Designing a minibinder for a head decoration protein

The target is a head decoration protein from Gammaproteobacteria.

Target sequence: MTASSSVTTFSPDNLIAGHTPPIANDTGTLITGQNLARGAVLGRIAASGKLNLCVNTAVDGSDVPVGILVEAIDASAADKICQLYVGGCFHSDELVWDATFNTDPEKVAAFDGTPIVLR

Starting binder: SIHIYQVPVGSYDAMYRMKSVLLNKYGSDDIFDYDKKIIEAAEKDSILKDANGREFRFKKEDGYYRIYVDED

Computed backbone of the complex, before any changes:
């Protein structure tokens, strides 16, 4: 009989671009039906307070980014607790955007007034 | 079977990523809400139980903070 084990290693990657402004984190609920990768830009649904992929044309309040998903989460079958960056400095080309964000100026402007800076 | 979650010592972002996965998979917010609790437990080579009785073994070894959980 061979005992088995598995290992998940969390290593630094290229998402974080610097320490100015400093990283700020929060916890939220990713709504059922979402399956998102690390770096996905999140919006908040006004009626429930739950998170989904930020869609520029959404009419439920989630057209305005509130954060960046810390780690991939599969909420296809049920709501899932997730972590999000709500402040910090991130590489713009490492973010995952919905197709409704078409231009770099749209993406940069989406975070206007937030503690998130793209580089 | 045993699952091991590990982060390099000193990597704040890796710790935050691990926290996100563990909270999603196990809940265990009484353990994983705070990075400091994970670090302290690993420094002490400790076992912690969550509110549902699931045990997590914490170690600092080979340049990592490691969390062992039996998923049987």
């Amino acid at each position: 009989m061979t005992a088995s084990s598995s290992v998940t290693t969390f290593s630094p990657d290229n998402l974080i671009a610097g320490h100015t402004p400093p990283i700020a984190n929060d916890t939220g609920t990713l709504i059922t039906g979402q399956n998102l990768a690390r770096g996905a830009v999140l919006g908040r649904i006004a009626a429930s307070g739950k998170l989904n992929l930020c869609v520029n044309t959404a009419v439920d309040g989630s057209d305005v980014p509130v954060g960046i998903l810390v780690e991939a989460i599969d909420a296809s079958a049920a709501d899932k607790i997730c972590q999000l960056y709500v402040g910090g400095c991130f590489h713009s080309d490492e973010l995952v955007w919905d197709a409704t964000f078409n231009t770099d100026p749209e993406k940069v402007a989406a975070f206007d007034g937030t503690p998130i800076v793209l580089r | 079977s045993i699952h091991i979650y590990q982060v390099p010592v000193g990597s704040y972002d890796a710790m935050y990523r691990m926290k996100s996965v563990l909270l999603n998979k196990y809940g265990s917010d009484d353990i994983f809400d705070y990075d400091k609790k994970i670090i302290e437990a690993a420094e002490k080579d400790s076992i912690l139980k969550d509110a549902n009785g699931r045990e997590f073994r914490f170690k600092k070894e080979d340049g990592y903070y490691r969390i062992y959980v039996d998923e049987d």

All structures and binding effects here are computed, and none has been measured.

1. We begin with p.Val21Glu, which is predicted to weaken binding. Val21, in the binder's first helix, rests against the target's Phe10 and Glu71. The mutant cannot be placed reliably, but glutamate probably suits neither an aromatic ring nor another negative charge. The starting binder remains our working design.

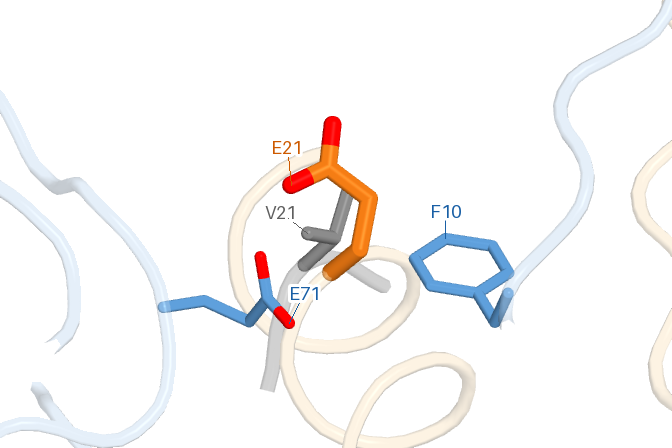
The p.Val21Glu swap beside target Phe10 and Glu71, with the old side chain gray, the new one orange and target residues blue. In every panel, a dashed line is a polar contact in that particular model; the text goes by what most predictions agree on, which may be fewer bonds.

2. With p.Met18Tyr + p.Ser20Tyr, the modelled interface deteriorates sharply. On that same helix, Met18 lies against target Phe10 and Ser20 against target Gln83. Two bulky rings may crowd this face, though with the binding geometry now uncertain, we cannot blame either alone.

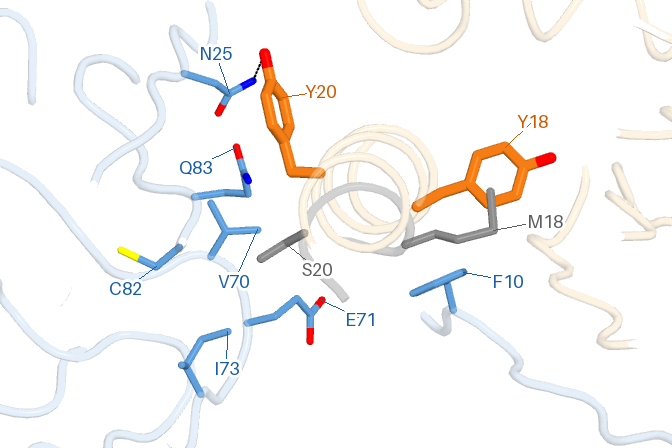
The p.Met18Tyr + p.Ser20Tyr swaps, with target residues including Phe10, Val70 and Gln83.

3. On its own, p.Ser20Asn underperforms in silico and yields no dependable arrangement. Asparagine is polar like serine but larger, so space beside target Gln83 may be tight. That would also fit the tyrosine result.

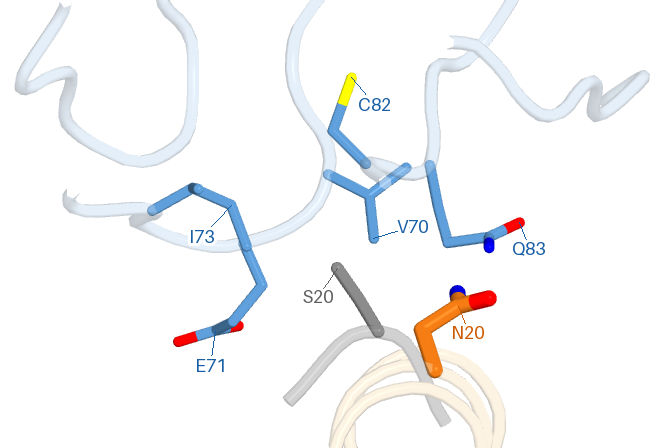
The p.Ser20Asn swap near target Val70, Glu71 and Gln83.

4. Next, p.Ser1Thr is predicted to impair binding severely. Ser1, at the binder's tip, only grazes target Ser4, and threonine adds just a methyl group. The mutant's position becomes uncertain, a result that so faint a contact does not explain.

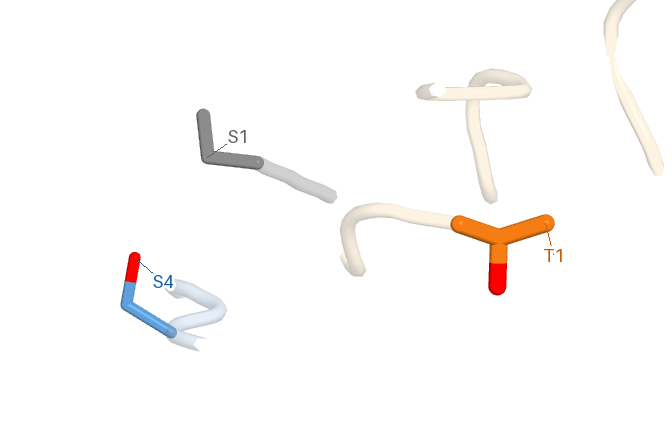
The p.Ser1Thr mutant laid onto the earlier design's pose, beside target Ser4.

5. The swap p.Arg17Lys is predicted to be damaging. From the first helix, Arg17 forms salt bridges with target Asp13 and Glu71 and hydrogen-bonds to the backbone of target Ser11. It also lies against target Val70 and Arg38, despite the latter's like charge. Lysine stays positive, yet the complex is poorly defined, suggesting that arginine's reach and broad hydrogen-bonding head matter.

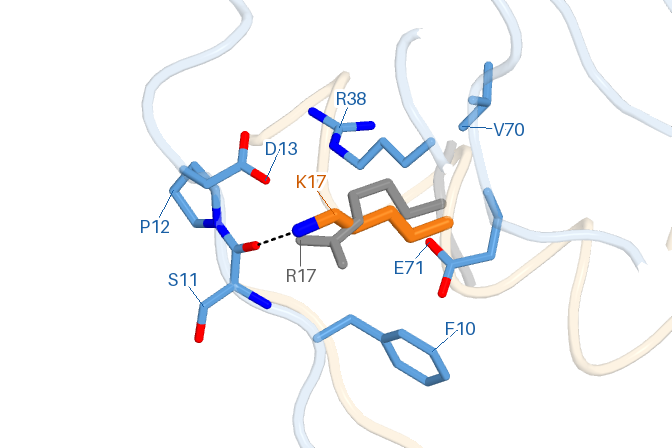
The p.Arg17Lys swap among target residues including Ser11, Asp13, Arg38 and Glu71.

6. For p.His3Leu, the prediction is much weaker binding. His3 sits in the binder's first strand, which pairs backbone to backbone with a target strand, and it hydrogen-bonds to target Ser6 and Thr8. Leucine's side chain cannot make such bonds, which may be why no convincing complex emerges.

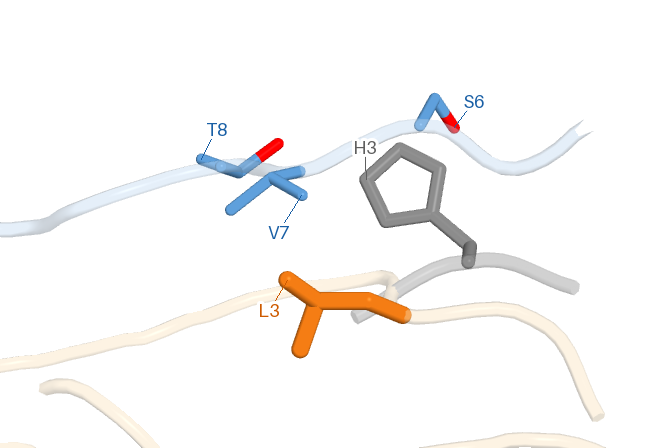
The p.His3Leu mutant laid onto the earlier design's pose, with target Ser6, Val7 and Thr8.

7. With p.Tyr16Leu, the modelled interface improves greatly. Tyr16, in the first helix, hydrogen-bonds to target Asn25 and presses against it and Val70. Leucine keeps only the packing on Asn25, but binder Tyr12 now meets target Ile23, and binder Asp13 packs against target Tyr85. The smaller side chain may let the helix settle more snugly. This becomes the working design.

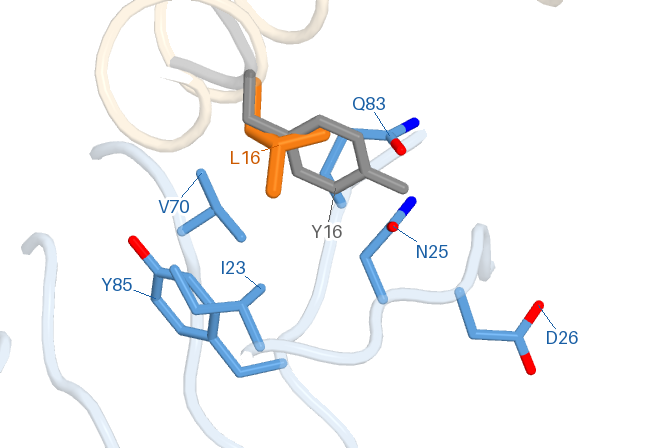
The p.Tyr16Leu swap, with target residues including Ile23, Asn25, Val70 and Tyr85.

8. Further along the helix, p.Asn24Leu underperforms the working design in silico. Asn24 hydrogen-bonds to the backbone of target Ile81, whereas leucine leans on target Lys80. That nonpolar contact is apparently a poor trade for the bond.

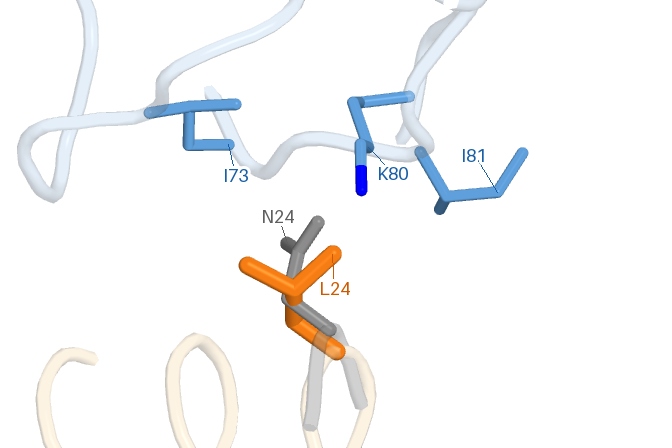
The p.Asn24Leu swap near target Ile73, Lys80 and Ile81.

9. The swap p.Met18Leu is predicted to be tolerated, leaving binding about level. Leucine covers target Phe10 as methionine does, although binder Asp13 stops packing against target Tyr85. Either hydrophobic side chain seems adequate, and we keep methionine.

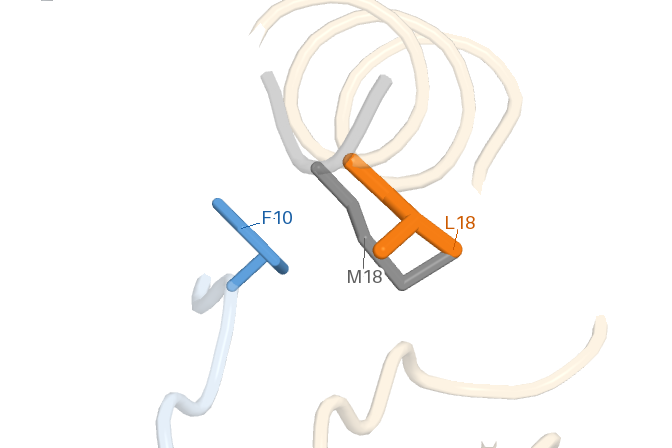
The p.Met18Leu swap beside target Phe10.

10. Under p.Arg17Glu, the modelled interface deteriorates badly. In the working design, Arg17 pairs with target Asp13 and Glu71 and also lies against Phe10. The mutant has no trustworthy placement, but putting an acid between two acids would plausibly turn attraction into repulsion.

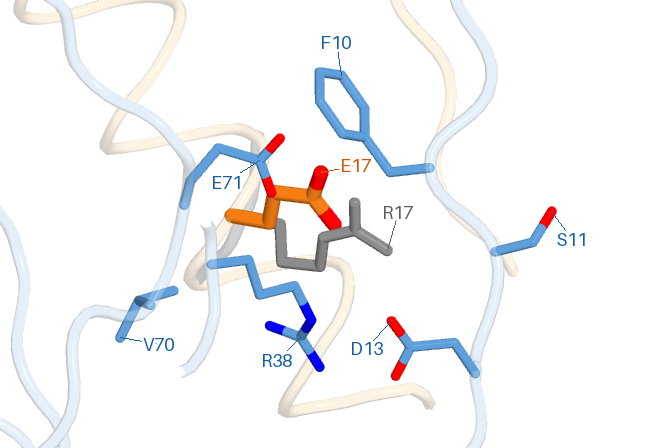
The p.Arg17Glu mutant laid onto the earlier design's pose, with target residues including Asp13, Arg38 and Glu71.

11. Now p.Asp45Gly is predicted to be advantageous. Neither residue at this binder loop position makes lasting contact with the target, and binder Asp13 loses its packing on target Tyr85. The contacts do not explain the gain, though glycine may ease the loop's turn. We carry this swap forward.

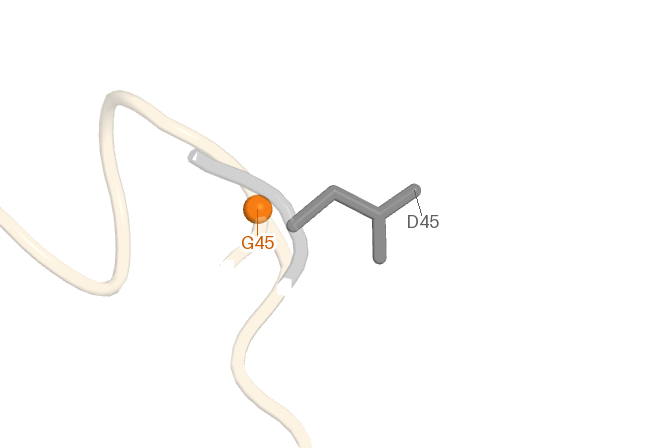
The p.Asp45Gly swap, with no target residue close enough to be drawn.

12. Together, p.Arg17Phe + p.Leu23Gly are predicted to weaken binding drastically, and the complex becomes ill defined. Phenylalanine cannot make Arg17's salt bridges. Leu23 merely brushes target Ile81 and Gln83, but glycine could loosen the binder's helix. Either swap, or both, may be responsible.

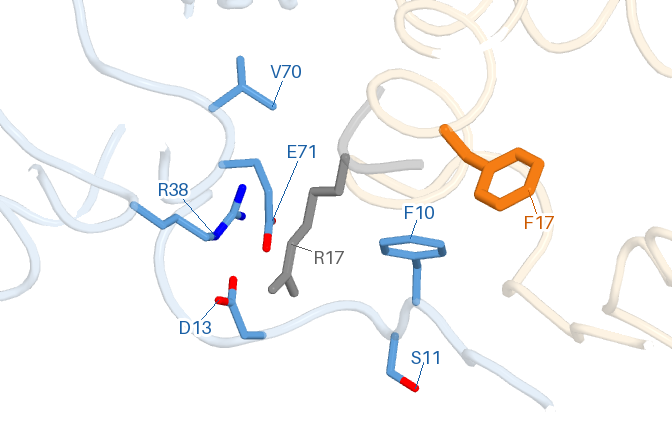
The p.Arg17Phe swap with the mutant laid onto the earlier design's pose, among target residues including Phe10, Asp13 and Glu71.

13. The pair p.Val7Ala + p.Pro8Val outperforms the working design in silico. At the end of the binder's first strand, alanine gives up most of Val7's contact with target Phe10. Pro8 only skims target Phe10 and Pro12, whereas Val8 forms a backbone hydrogen bond with Phe10 and rests on target Ser11. Valine has the backbone NH that proline lacks, which probably extends the strand pairing, though neither swap is tested alone.
Elsewhere, binder Ser11 gains contact with target Pro12, and Leu16 with target Val70 and Tyr85, while binder Tyr5 and Lys19 stop packing on target Phe10 and Gln83, respectively. Both swaps join the working design.

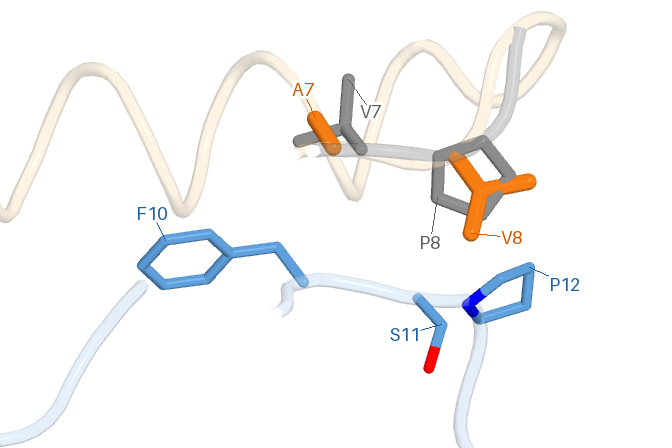
The p.Val7Ala + p.Pro8Val swaps beside target Phe10, Ser11 and Pro12.

14. With p.Lys19Arg, predicted binding is essentially unchanged. Lys19, on the first helix, grazes target Asn25 and Gln83, and arginine adds only a glancing touch on Thr27. Binder Asn24 picks up target Ile73, to no evident benefit. Lysine stays.

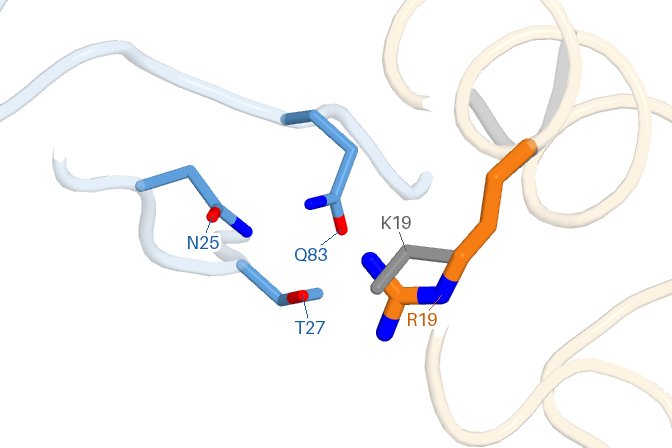
The p.Lys19Arg swap near target Asn25, Thr27 and Gln83.

15. The swap p.Ser11Gly is predicted to impair binding. Binder Ser11, in the loop before the first helix, nestles against target Pro12. Glycine loses that contact and may leave the loop too flexible. Binder Asn24 again reaches target Ile73, but the working design remains ahead.

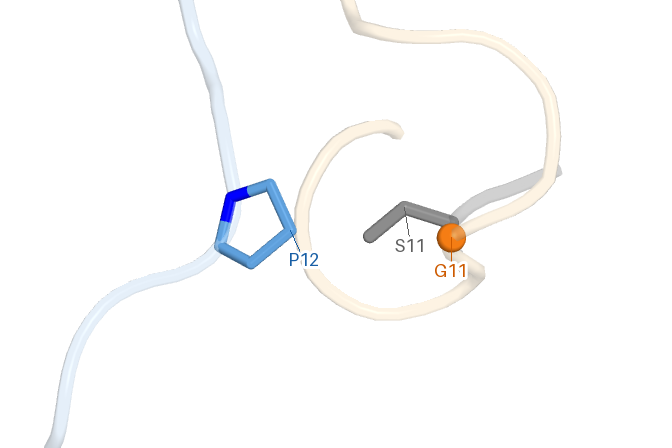
The p.Ser11Gly swap beside target Pro12.

16. The modelled interface holds roughly steady with p.Lys19Arg + p.Val21His. Arg19 just skims target Asn25, while His21 keeps valine's contact with target Phe10 and drops the one with Glu71. Binder Asn24 meets target Ile73 here too. Position 21 thus seems to accept a ring more readily than an acid. We adopt neither swap.

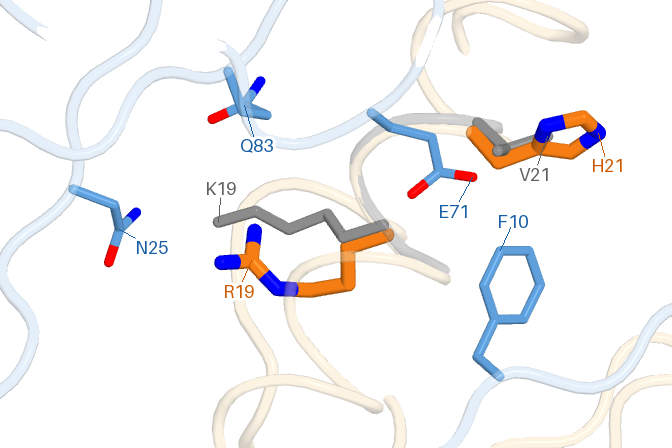
The p.Lys19Arg + p.Val21His swaps, with target Phe10, Asn25, Glu71 and Gln83.

17. The swap p.Gly27Ala is predicted to be neutral. This binder loop position has no sustained target contact with either residue, and Asn24's added contact with target Ile73 again brings no clear gain. Glycine stays.

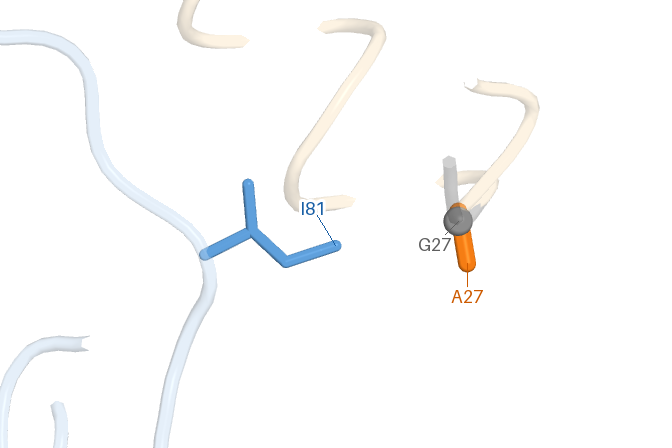
The p.Gly27Ala swap, with target Ile81.

The best design is therefore mutant 13, carrying p.Val7Ala + p.Pro8Val + p.Tyr16Leu + p.Asp45Gly. It far outperforms the starting binder in silico, and its interface is modelled with confidence.

Final binder: SIHIYQAVVGSYDAMLRMKSVLLNKYGSDDIFDYDKKIIEAAEKGSILKDANGREFRFKKEDGYYRIYVDED

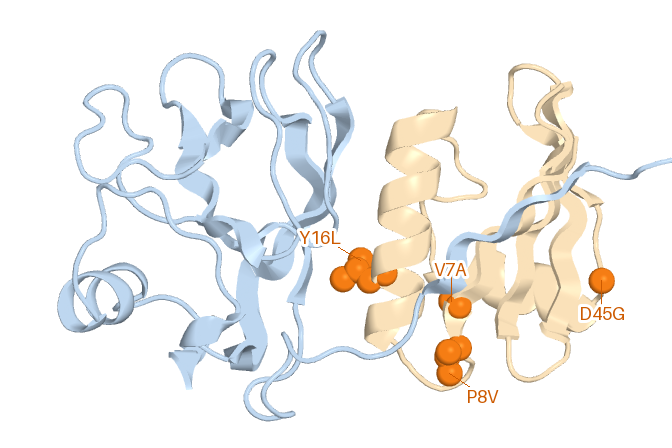
The whole final complex, with the target pale blue, the binder pale orange and side chains that differ from the start as orange spheres.

So what does this target want? The predictions favor a binder strand that pairs with the target from Ser4 to Phe10, through the backbones of binder Ile2, Ile4, Gln6 and Val8. They favor hydrogen-bonding histidine at position 3, valine at 8 together with alanine at 7, and serine at 11 against target Pro12.

On the binder's helix, they favor arginine at 17 between target Asp13 and Glu71, and leucine at 16 against target Asn25, Val70, Gln83 and Tyr85. Positions 18 and 21 cover target Phe10, with methionine or leucine at 18 and valine, or possibly histidine, at 21. Small serine suits position 20, and asparagine at 24 bonds to the target backbone. Binder Tyr12 and Asp13 add polar contacts but are never varied.

The predictions argue against replacing Arg17, even with lysine, and against an acid at 21, larger residues at 20, glycine at 11, or leucine in place of the hydrogen-bonding side chains at 3 and 24. They also prefer serine at 1 and glycine at 45, for reasons the contacts leave open.